# A helical minibinder against dihydrofolate reductase

The starting design is a 77-residue minibinder that lays its first and fourth helices against a bacterial dihydrofolate reductase. All structures here are models, and every effect on binding is a prediction drawn from them, not a measurement.

Target sequence: MILSVIVAVAENGVIGNAGRMPWHISEDLKRFKRITSGHPVVMGRKTFESLGSKPLPNRLNIVVTRNPEFTVPEGVVAVSSLEQVAEKYKDTAKEVFIIGGGEIYRQAVPLADKLYLTRIQAAPQGDTHFPEITADRWRMVWNETHPAAGETPAFEFTDYIRVGR

Starting design: QLTLEAKQDAAIFDDLAVTEDDENLTPEARAAKKKLAKKMKKRFLKIAPTASLAERFGFLLQTLGKLELIEEAGRKQ

This is the structural model for those sequences.
Amino acid sequence: MILSVIVAVAENGVIGNAGRMPWHISEDLKRFKRITSGHPVVMGRKTFESLGSKPLPNRLNIVVTRNPEFTVPEGVVAVSSLEQVAEKYKDTAKEVFIIGGGEIYRQAVPLADKLYLTRIQAAPQGDTHFPEITADRWRMVWNETHPAAGETPAFEFTDYIRVGR
Amino acid sequence: QLTLEAKQDAAIFDDLAVTEDDENLTPEARAAKKKLAKKMKKRFLKIAPTASLAERFGFLLQTLGKLELIEEAGRKQ
């Protein structure tokens, strides 16, 4: 299994409520679709609810919740922990994407093999922050810069692979 | 600034319907994507004055999912 995290993060580390910025960038949304399509996606309950409690098409949607009474639509899988996801895919070559929210990111980053970070040049107020990543554990392997345009702040796609523990 | 954010979010719908992948789609699929984006934009603008940040984001992601279904069905072989 390849465990990957995909997230948009502001300069001040804010990822917002439900794992998203108050700003939405069309190029970031298109990248999210392109990268995650055809792969399992893992999220917390609040992130799933922000989708309208309907699965994203063309992906197995996995919802992490400790509530045994939480029900999910047909085709959606509920699990109690990230460890259950890791056990399910441990002997596969599948890339599995963590898509939020903040608590799921906090648990996933120590376990992840890859990071797909969109870095947004903004400092919004927010209650959820992405964990600090360090160069002794993460190596950038690709990036793409996008200048500010109209009301859209500048942003950068940055991809990392784990190189240390 | 809910109204400003709603206007910014509404503009995203037009952009979502146009991708580099369009070269690999039938003309019918490309037209269906633009029609869906226009429909979803109109629905979004009706709910946006009272929608939370999470609800607006979810609406955008659902639109992406519906566009993806059109793309899968209309991909050139």

On binder helix 1, I12 and L16 cover a target patch formed by H24, S26, L29 and K30. Helix 4 sets F57, L60, L61 and L64 against a surface that includes target H24, L29 and L51, while its E68 and E71 form salt bridges with target R59 and K33, respectively. Substitutions always refer to the binder, and each mutant is compared with the reference, the best design up to that point.

## 1. A54G

Binder A54, on helix 4, only grazes target S50. With glycine there, the mutant scores above the starting design and becomes the reference. G54 lightly touches target S50 and L51, and binder F57 gains packing against target L29 and L51. Losing the methyl group may let the helix settle differently.

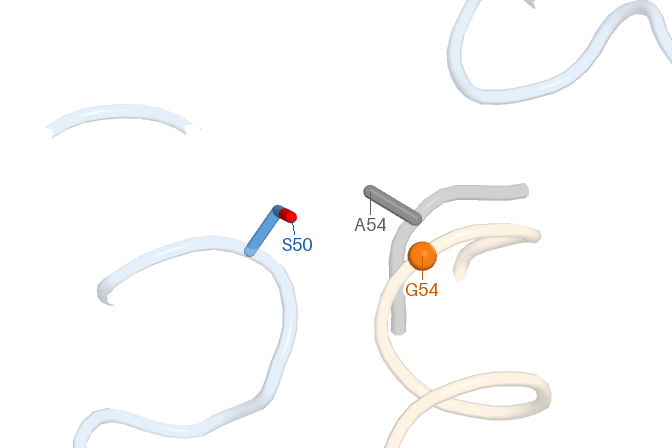
A54G beside target S50, with the old side chain in gray, the new residue in orange and the target in blue. Dashes in these pictures mark polar contacts in a single prediction; a bond that most other predictions lack is treated as absent in the text.

## 2. L16D

Binder L16, on helix 1, rests against target K30. The aspartate mutant scores far below the reference and cannot be placed on the target with confidence. Although a carboxylate could pair with lysine, the site probably favors nonpolar contact with the lysine's hydrocarbon stem.

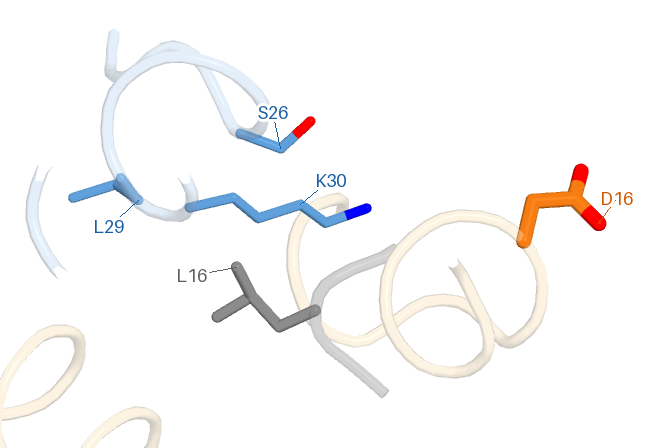
L16D, overlaid on the reference pose, with target S26, L29 and K30.

## 3. I12F/L61I/E72S

Binder I12 lies against target H24, S26 and L29. On helix 4, L61 meets target F32, L51 and L56, and E72 hydrogen-bonds to target N58. Together the substitutions score far below the reference, and no reliable arrangement emerges. Reshaping the nonpolar side chains may spoil their fit, but no single change can be blamed.

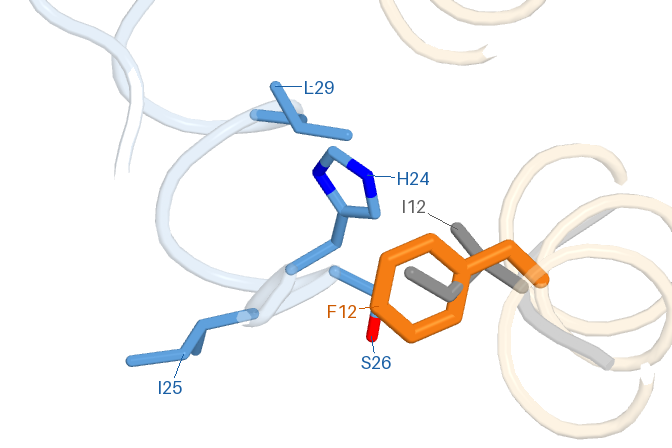
I12F with target H24, I25, S26 and L29.

## 4. G54Q

Binder G54 skims target S50 and L51. Glutamine here scores below the reference. It packs against target S50 and hydrogen-bonds to the backbone of target K46, but binder F57 and L61 lose contact with target L51 and L56, respectively. The polar gain may not repay this rearrangement.

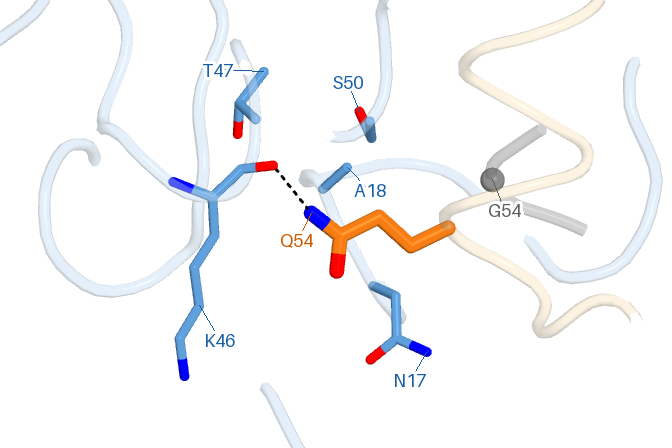
G54Q with target N17, A18, K46, T47 and S50.

## 5. E68W

Binder E68, on helix 4, leans on target K33, hydrogen-bonds to target N58 and forms a salt bridge with target R59. Tryptophan scores far below the reference, leaving the binder's position uncertain. A bulky, neutral ring cannot replace the charge pairing, which likely contributes to the drop.

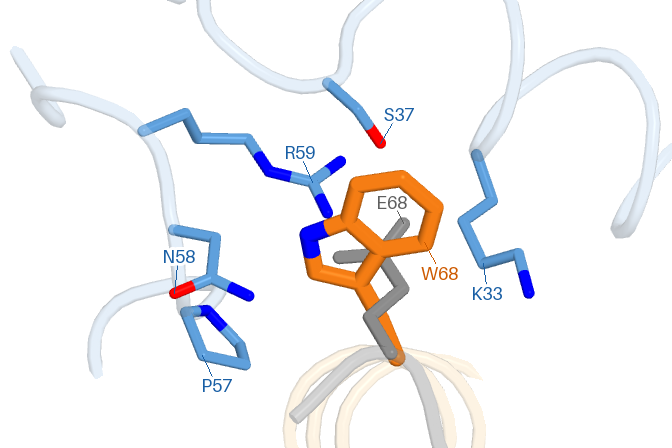
E68W with target K33, S37, P57, N58 and R59.

## 6. F57L

The ring of binder F57 contacts target H24, L29 and L51. The leucine mutant scores above the reference and takes its place. L57 keeps target H24 and L51 and trades L29 for A18, while binder L53 gains target R20. A smaller aliphatic group seems to fit better between these target segments.

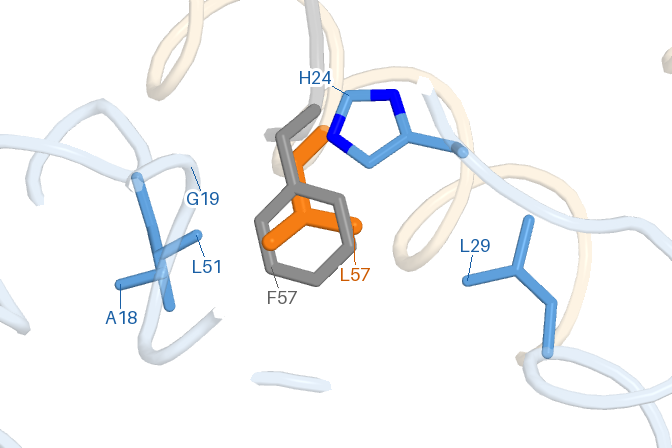
F57L with target A18, G19, H24, L29 and L51.

## 7. I12N

Binder I12 covers target H24, S26 and L29. With asparagine, the design scores below the reference. N12 still meets target S26 and hydrogen-bonds to the backbone of target H24, yet this apparently does not make up for the lost nonpolar surface and the cost of drawing an amide out of water.

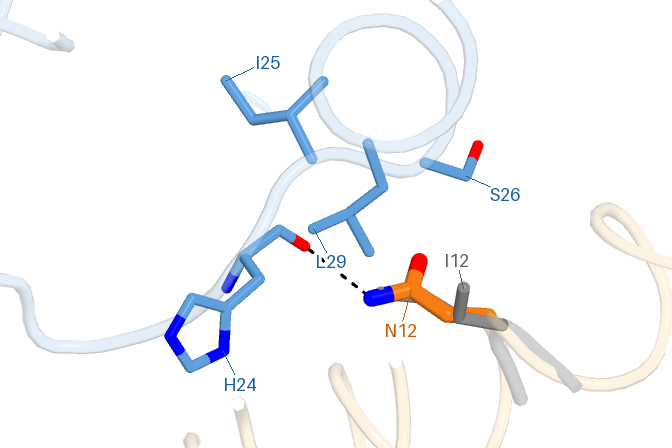
I12N with target H24, I25, S26 and L29.

## 8. L57H/Q62I/E68P

On helix 4, L57 contacts target A18, H24 and L51, Q62 hydrogen-bonds to the backbone of target P55, and E68 engages target K33, S37, N58 and R59. The combination scores far below the reference and yields no dependable model of the complex. Proline removes a charge and may distort the helix, though the other substitutions could also be costly.

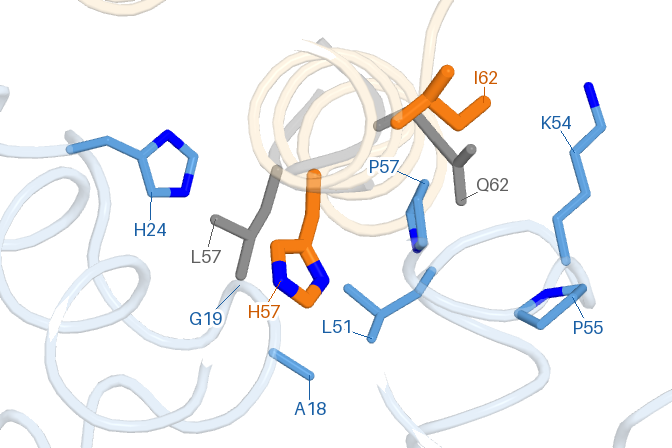
L57H and Q62I, overlaid on the reference pose, with target H24, L51, K54, P55 and P57.

## 9. E5L

Binder E5, early in helix 1, sits against target P22. Leucine at this position scores far below the reference. It still packs against that proline, while binder I12 loses target L29 and binder L53 loses target R20. These modest shifts do not readily explain so large an effect.

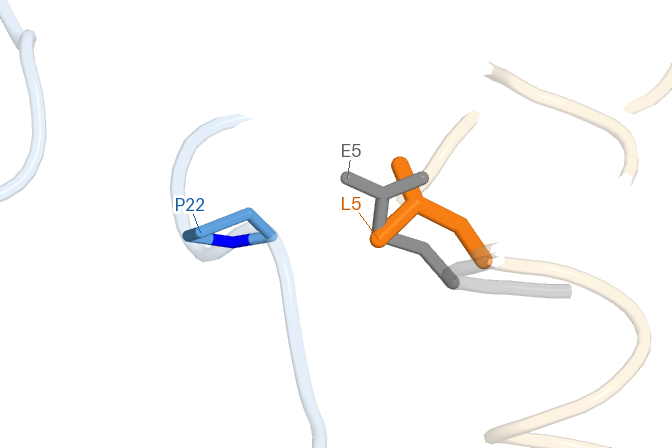
E5L with target P22.

## 10. E5Q

Binder E5, the neighbor of target P22, now becomes its amide counterpart. The mutant scores about level with the reference, which is retained. Q5 only brushes the proline, suggesting that neither the negative charge nor close packing there is essential.

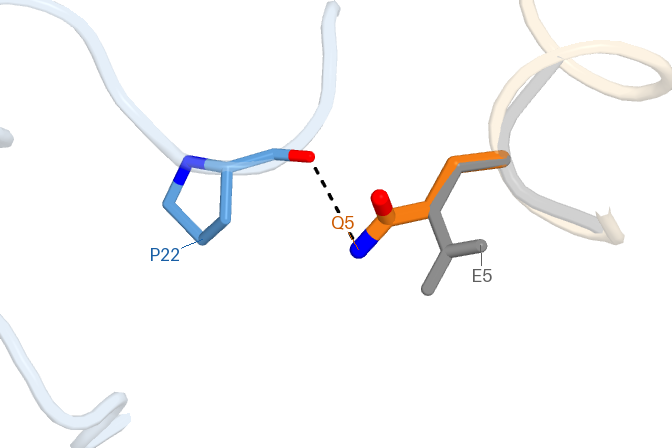
E5Q with target P22.

## 11. E5N/D15N/E72I

Binder E5 contacts target P22, the backbone of binder D15 hydrogen-bonds to target K30, and binder E72 bonds to target N58. This mutant scores below the reference. N5 adds a hydrogen bond to the backbone of target P22 and N15 bonds to target S26 and K30, while I72 scarcely reaches target N58. New hydrogen bonds evidently do not ensure a gain, and the individual effects remain unresolved.

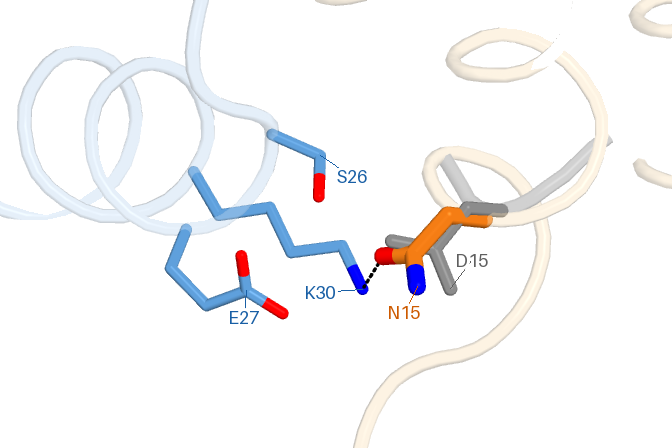
D15N with target S26, E27 and K30.

## 12. E5M

Methionine replaces binder E5 against target P22. The result scores below the reference. M5 makes only glancing contact with the proline, binder I12 loses target L29, and binder L53 loses target M21 and P22. Taken together, the substitutions at position 5 suggest a preference for a polar side chain of glutamate's length.

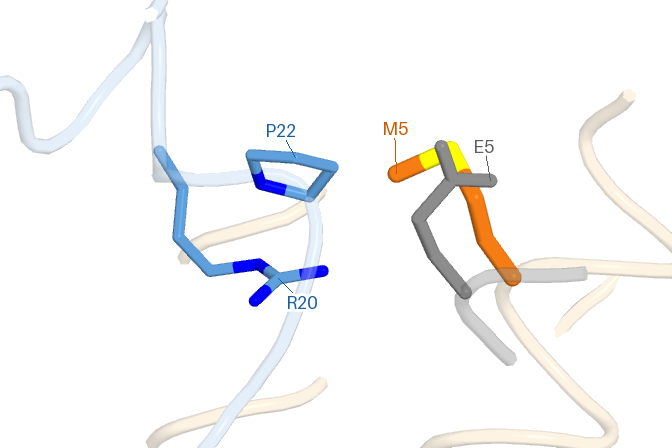
E5M with target R20 and P22.

## 13. L53S

Binder L53, on helix 4, spreads over the target loop at G19, R20, M21, P22 and H24. Serine scores above the reference and is carried forward. S53 gives up broad packing and hydrogen-bonds to the backbone of target M21. A small hydroxyl side chain plausibly suits the loop's polar backbone better than a bulky hydrocarbon does.

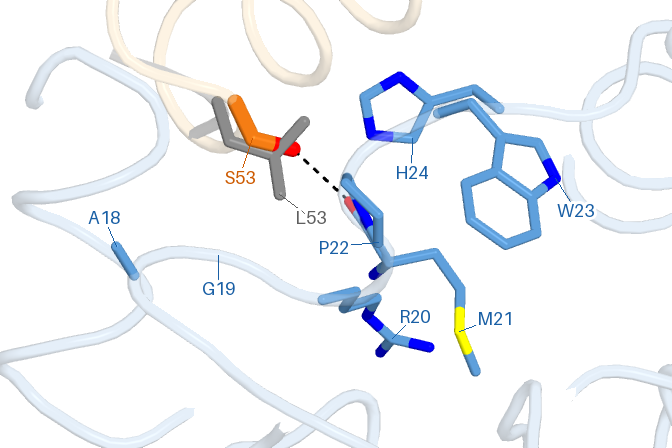
L53S with the target loop from A18 to H24.

## 14. L16F/E55H/E72K

Binder L16 now lies at the edge of contact with target S26 and K30. On helix 4, E55 shares a backbone-to-backbone hydrogen bond with target S50, and E72 bonds to target N58. The mutant scores above the reference, and all three substitutions are kept.

F16 packs against target L29 and K30, H55 preserves the backbone bond, and K72 just reaches target S37 and N58. Fuller packing by the ring is a reasonable explanation, but no mutant tests it alone.

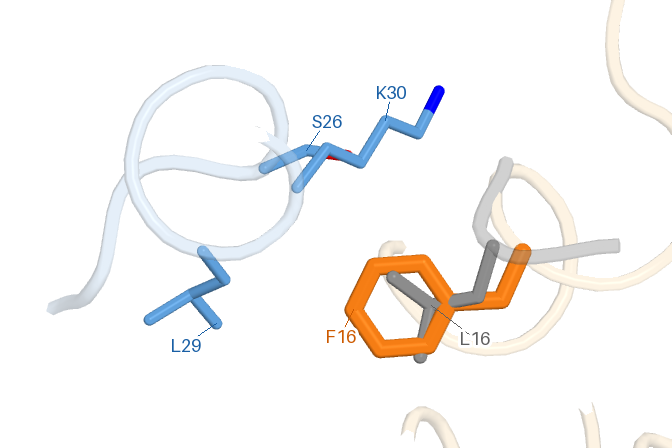
L16F with target S26, L29 and K30.

## 15. G54K

Binder G54 makes light contact with target G19, S50 and L51. Lysine scores roughly even with the reference, so glycine stays. K54 packs against target S50, and contact with target L51 passes from binder L57 to binder L61. Size alone therefore cannot explain position 54, although this background differs from the one in which alanine and glutamine are compared.

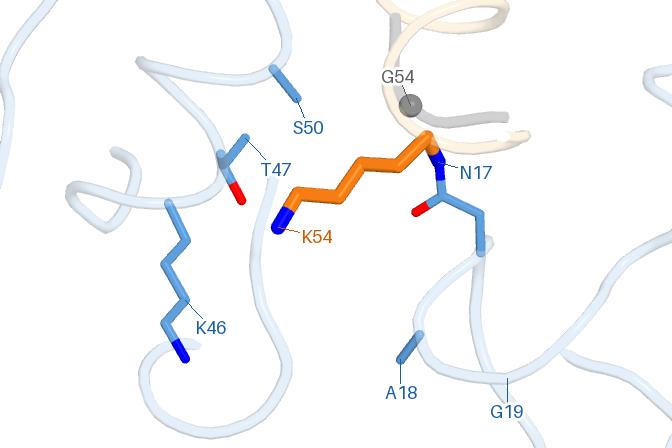
G54K with target N17, A18, G19, K46, T47 and S50.

## 16. Q8V

Binder Q8, on helix 1, lies against target E151. The valine mutant scores below the reference, even though V8 keeps that contact and adds target W23. The contacts do not account for the decline, but valine's low helix propensity or its poor match to a charged neighbor might.

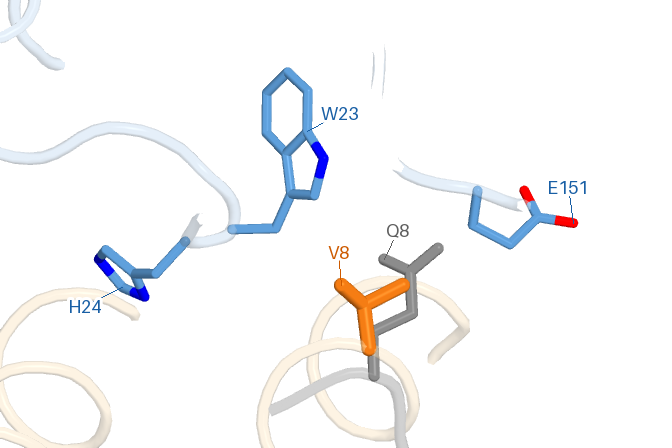
Q8V with target W23, H24 and E151.

## 17. G58F

Binder G58, on helix 4, grazes target L51. With phenylalanine, the design scores far below the reference. The ring meets target K54, but binder Q62 loses its hydrogen bond to the backbone of target P55, and binder E68 its salt bridge with target R59. The added bulk probably pushes the helix out of register with this loop.

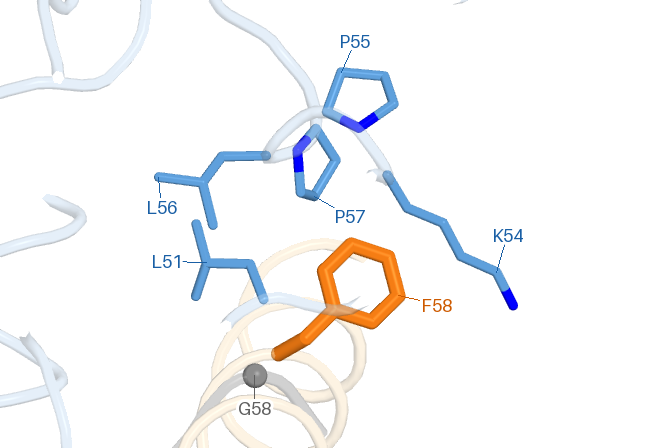
G58F with target L51, K54, P55, L56 and P57.

## 18. I12L

Binder I12 contacts target H24 and S26. Its isomer leucine scores about the same as the reference and is not adopted. L12 keeps target H24, while binder F16 picks up target S26. Aliphatic character seems to matter more here than the exact branching.

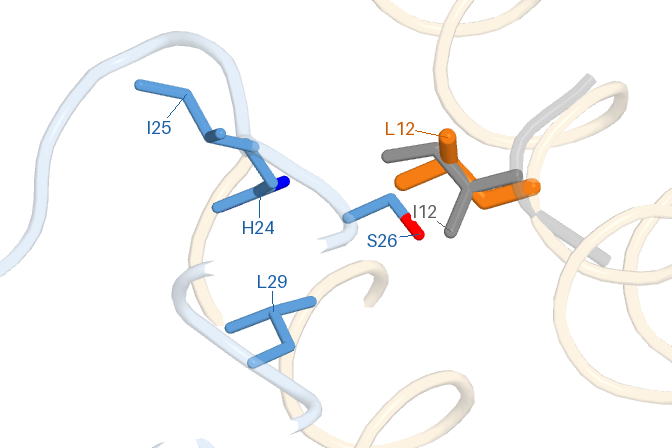
I12L with target H24, I25, S26 and L29.

## What the target asks of a binder

The best design in the series is mutant 14, which carries L16F/L53S/A54G/E55H/F57L/E72K. It scores far above the starting design, and its interface is predicted with confidence.

Final design: QLTLEAKQDAAIFDDFAVTEDDENLTPEARAAKKKLAKKMKKRFLKIAPTASSGHRLGFLLQTLGKLELIEKAGRKQ

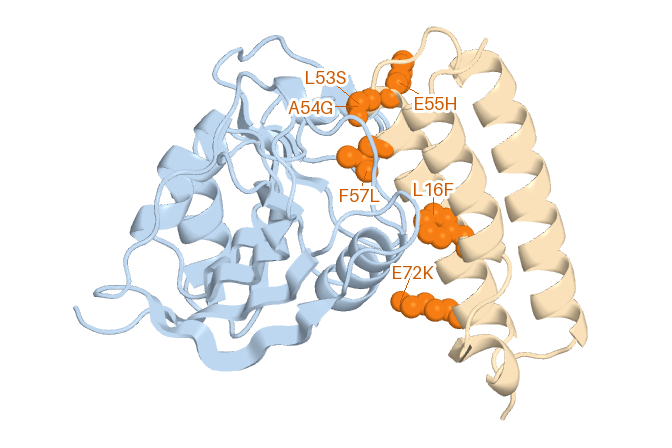
The whole final complex, with the target in pale blue, the binder in pale orange and the side chains that differ from the start as orange spheres.

The predictions favor a nonpolar center, in which binder positions 12, 16, 57, 60, 61 and 64 cover target H24, L29, K30, F32, L51 and L56. Position 12 accepts isoleucine or leucine, and position 57 does better with leucine than with phenylalanine. Position 16 suits a large hydrophobic residue, though the evidence for phenylalanine comes only from a combined mutant.

Around that center, the models favor polar side chains on the binder: glutamate or glutamine at 5, glutamine at 8, and serine at 53 against the backbone of target M21. Binder Q62 bonds to the backbone of target P55, and binder E68 and E71 pair with target R59 and K33. Positions 60, 61, 62, 64 and 71 are never varied alone, so their roles rest on modeled contacts.

The predictions disfavor aspartate at binder position 16, asparagine at 12, hydrophobic replacements at 5 and 8, and large rings at 58 and 68. At 54, glycine fares better than alanine or glutamine, while lysine is tolerated. An added contact is no assurance of stronger predicted binding, especially when it displaces contacts elsewhere along the helix.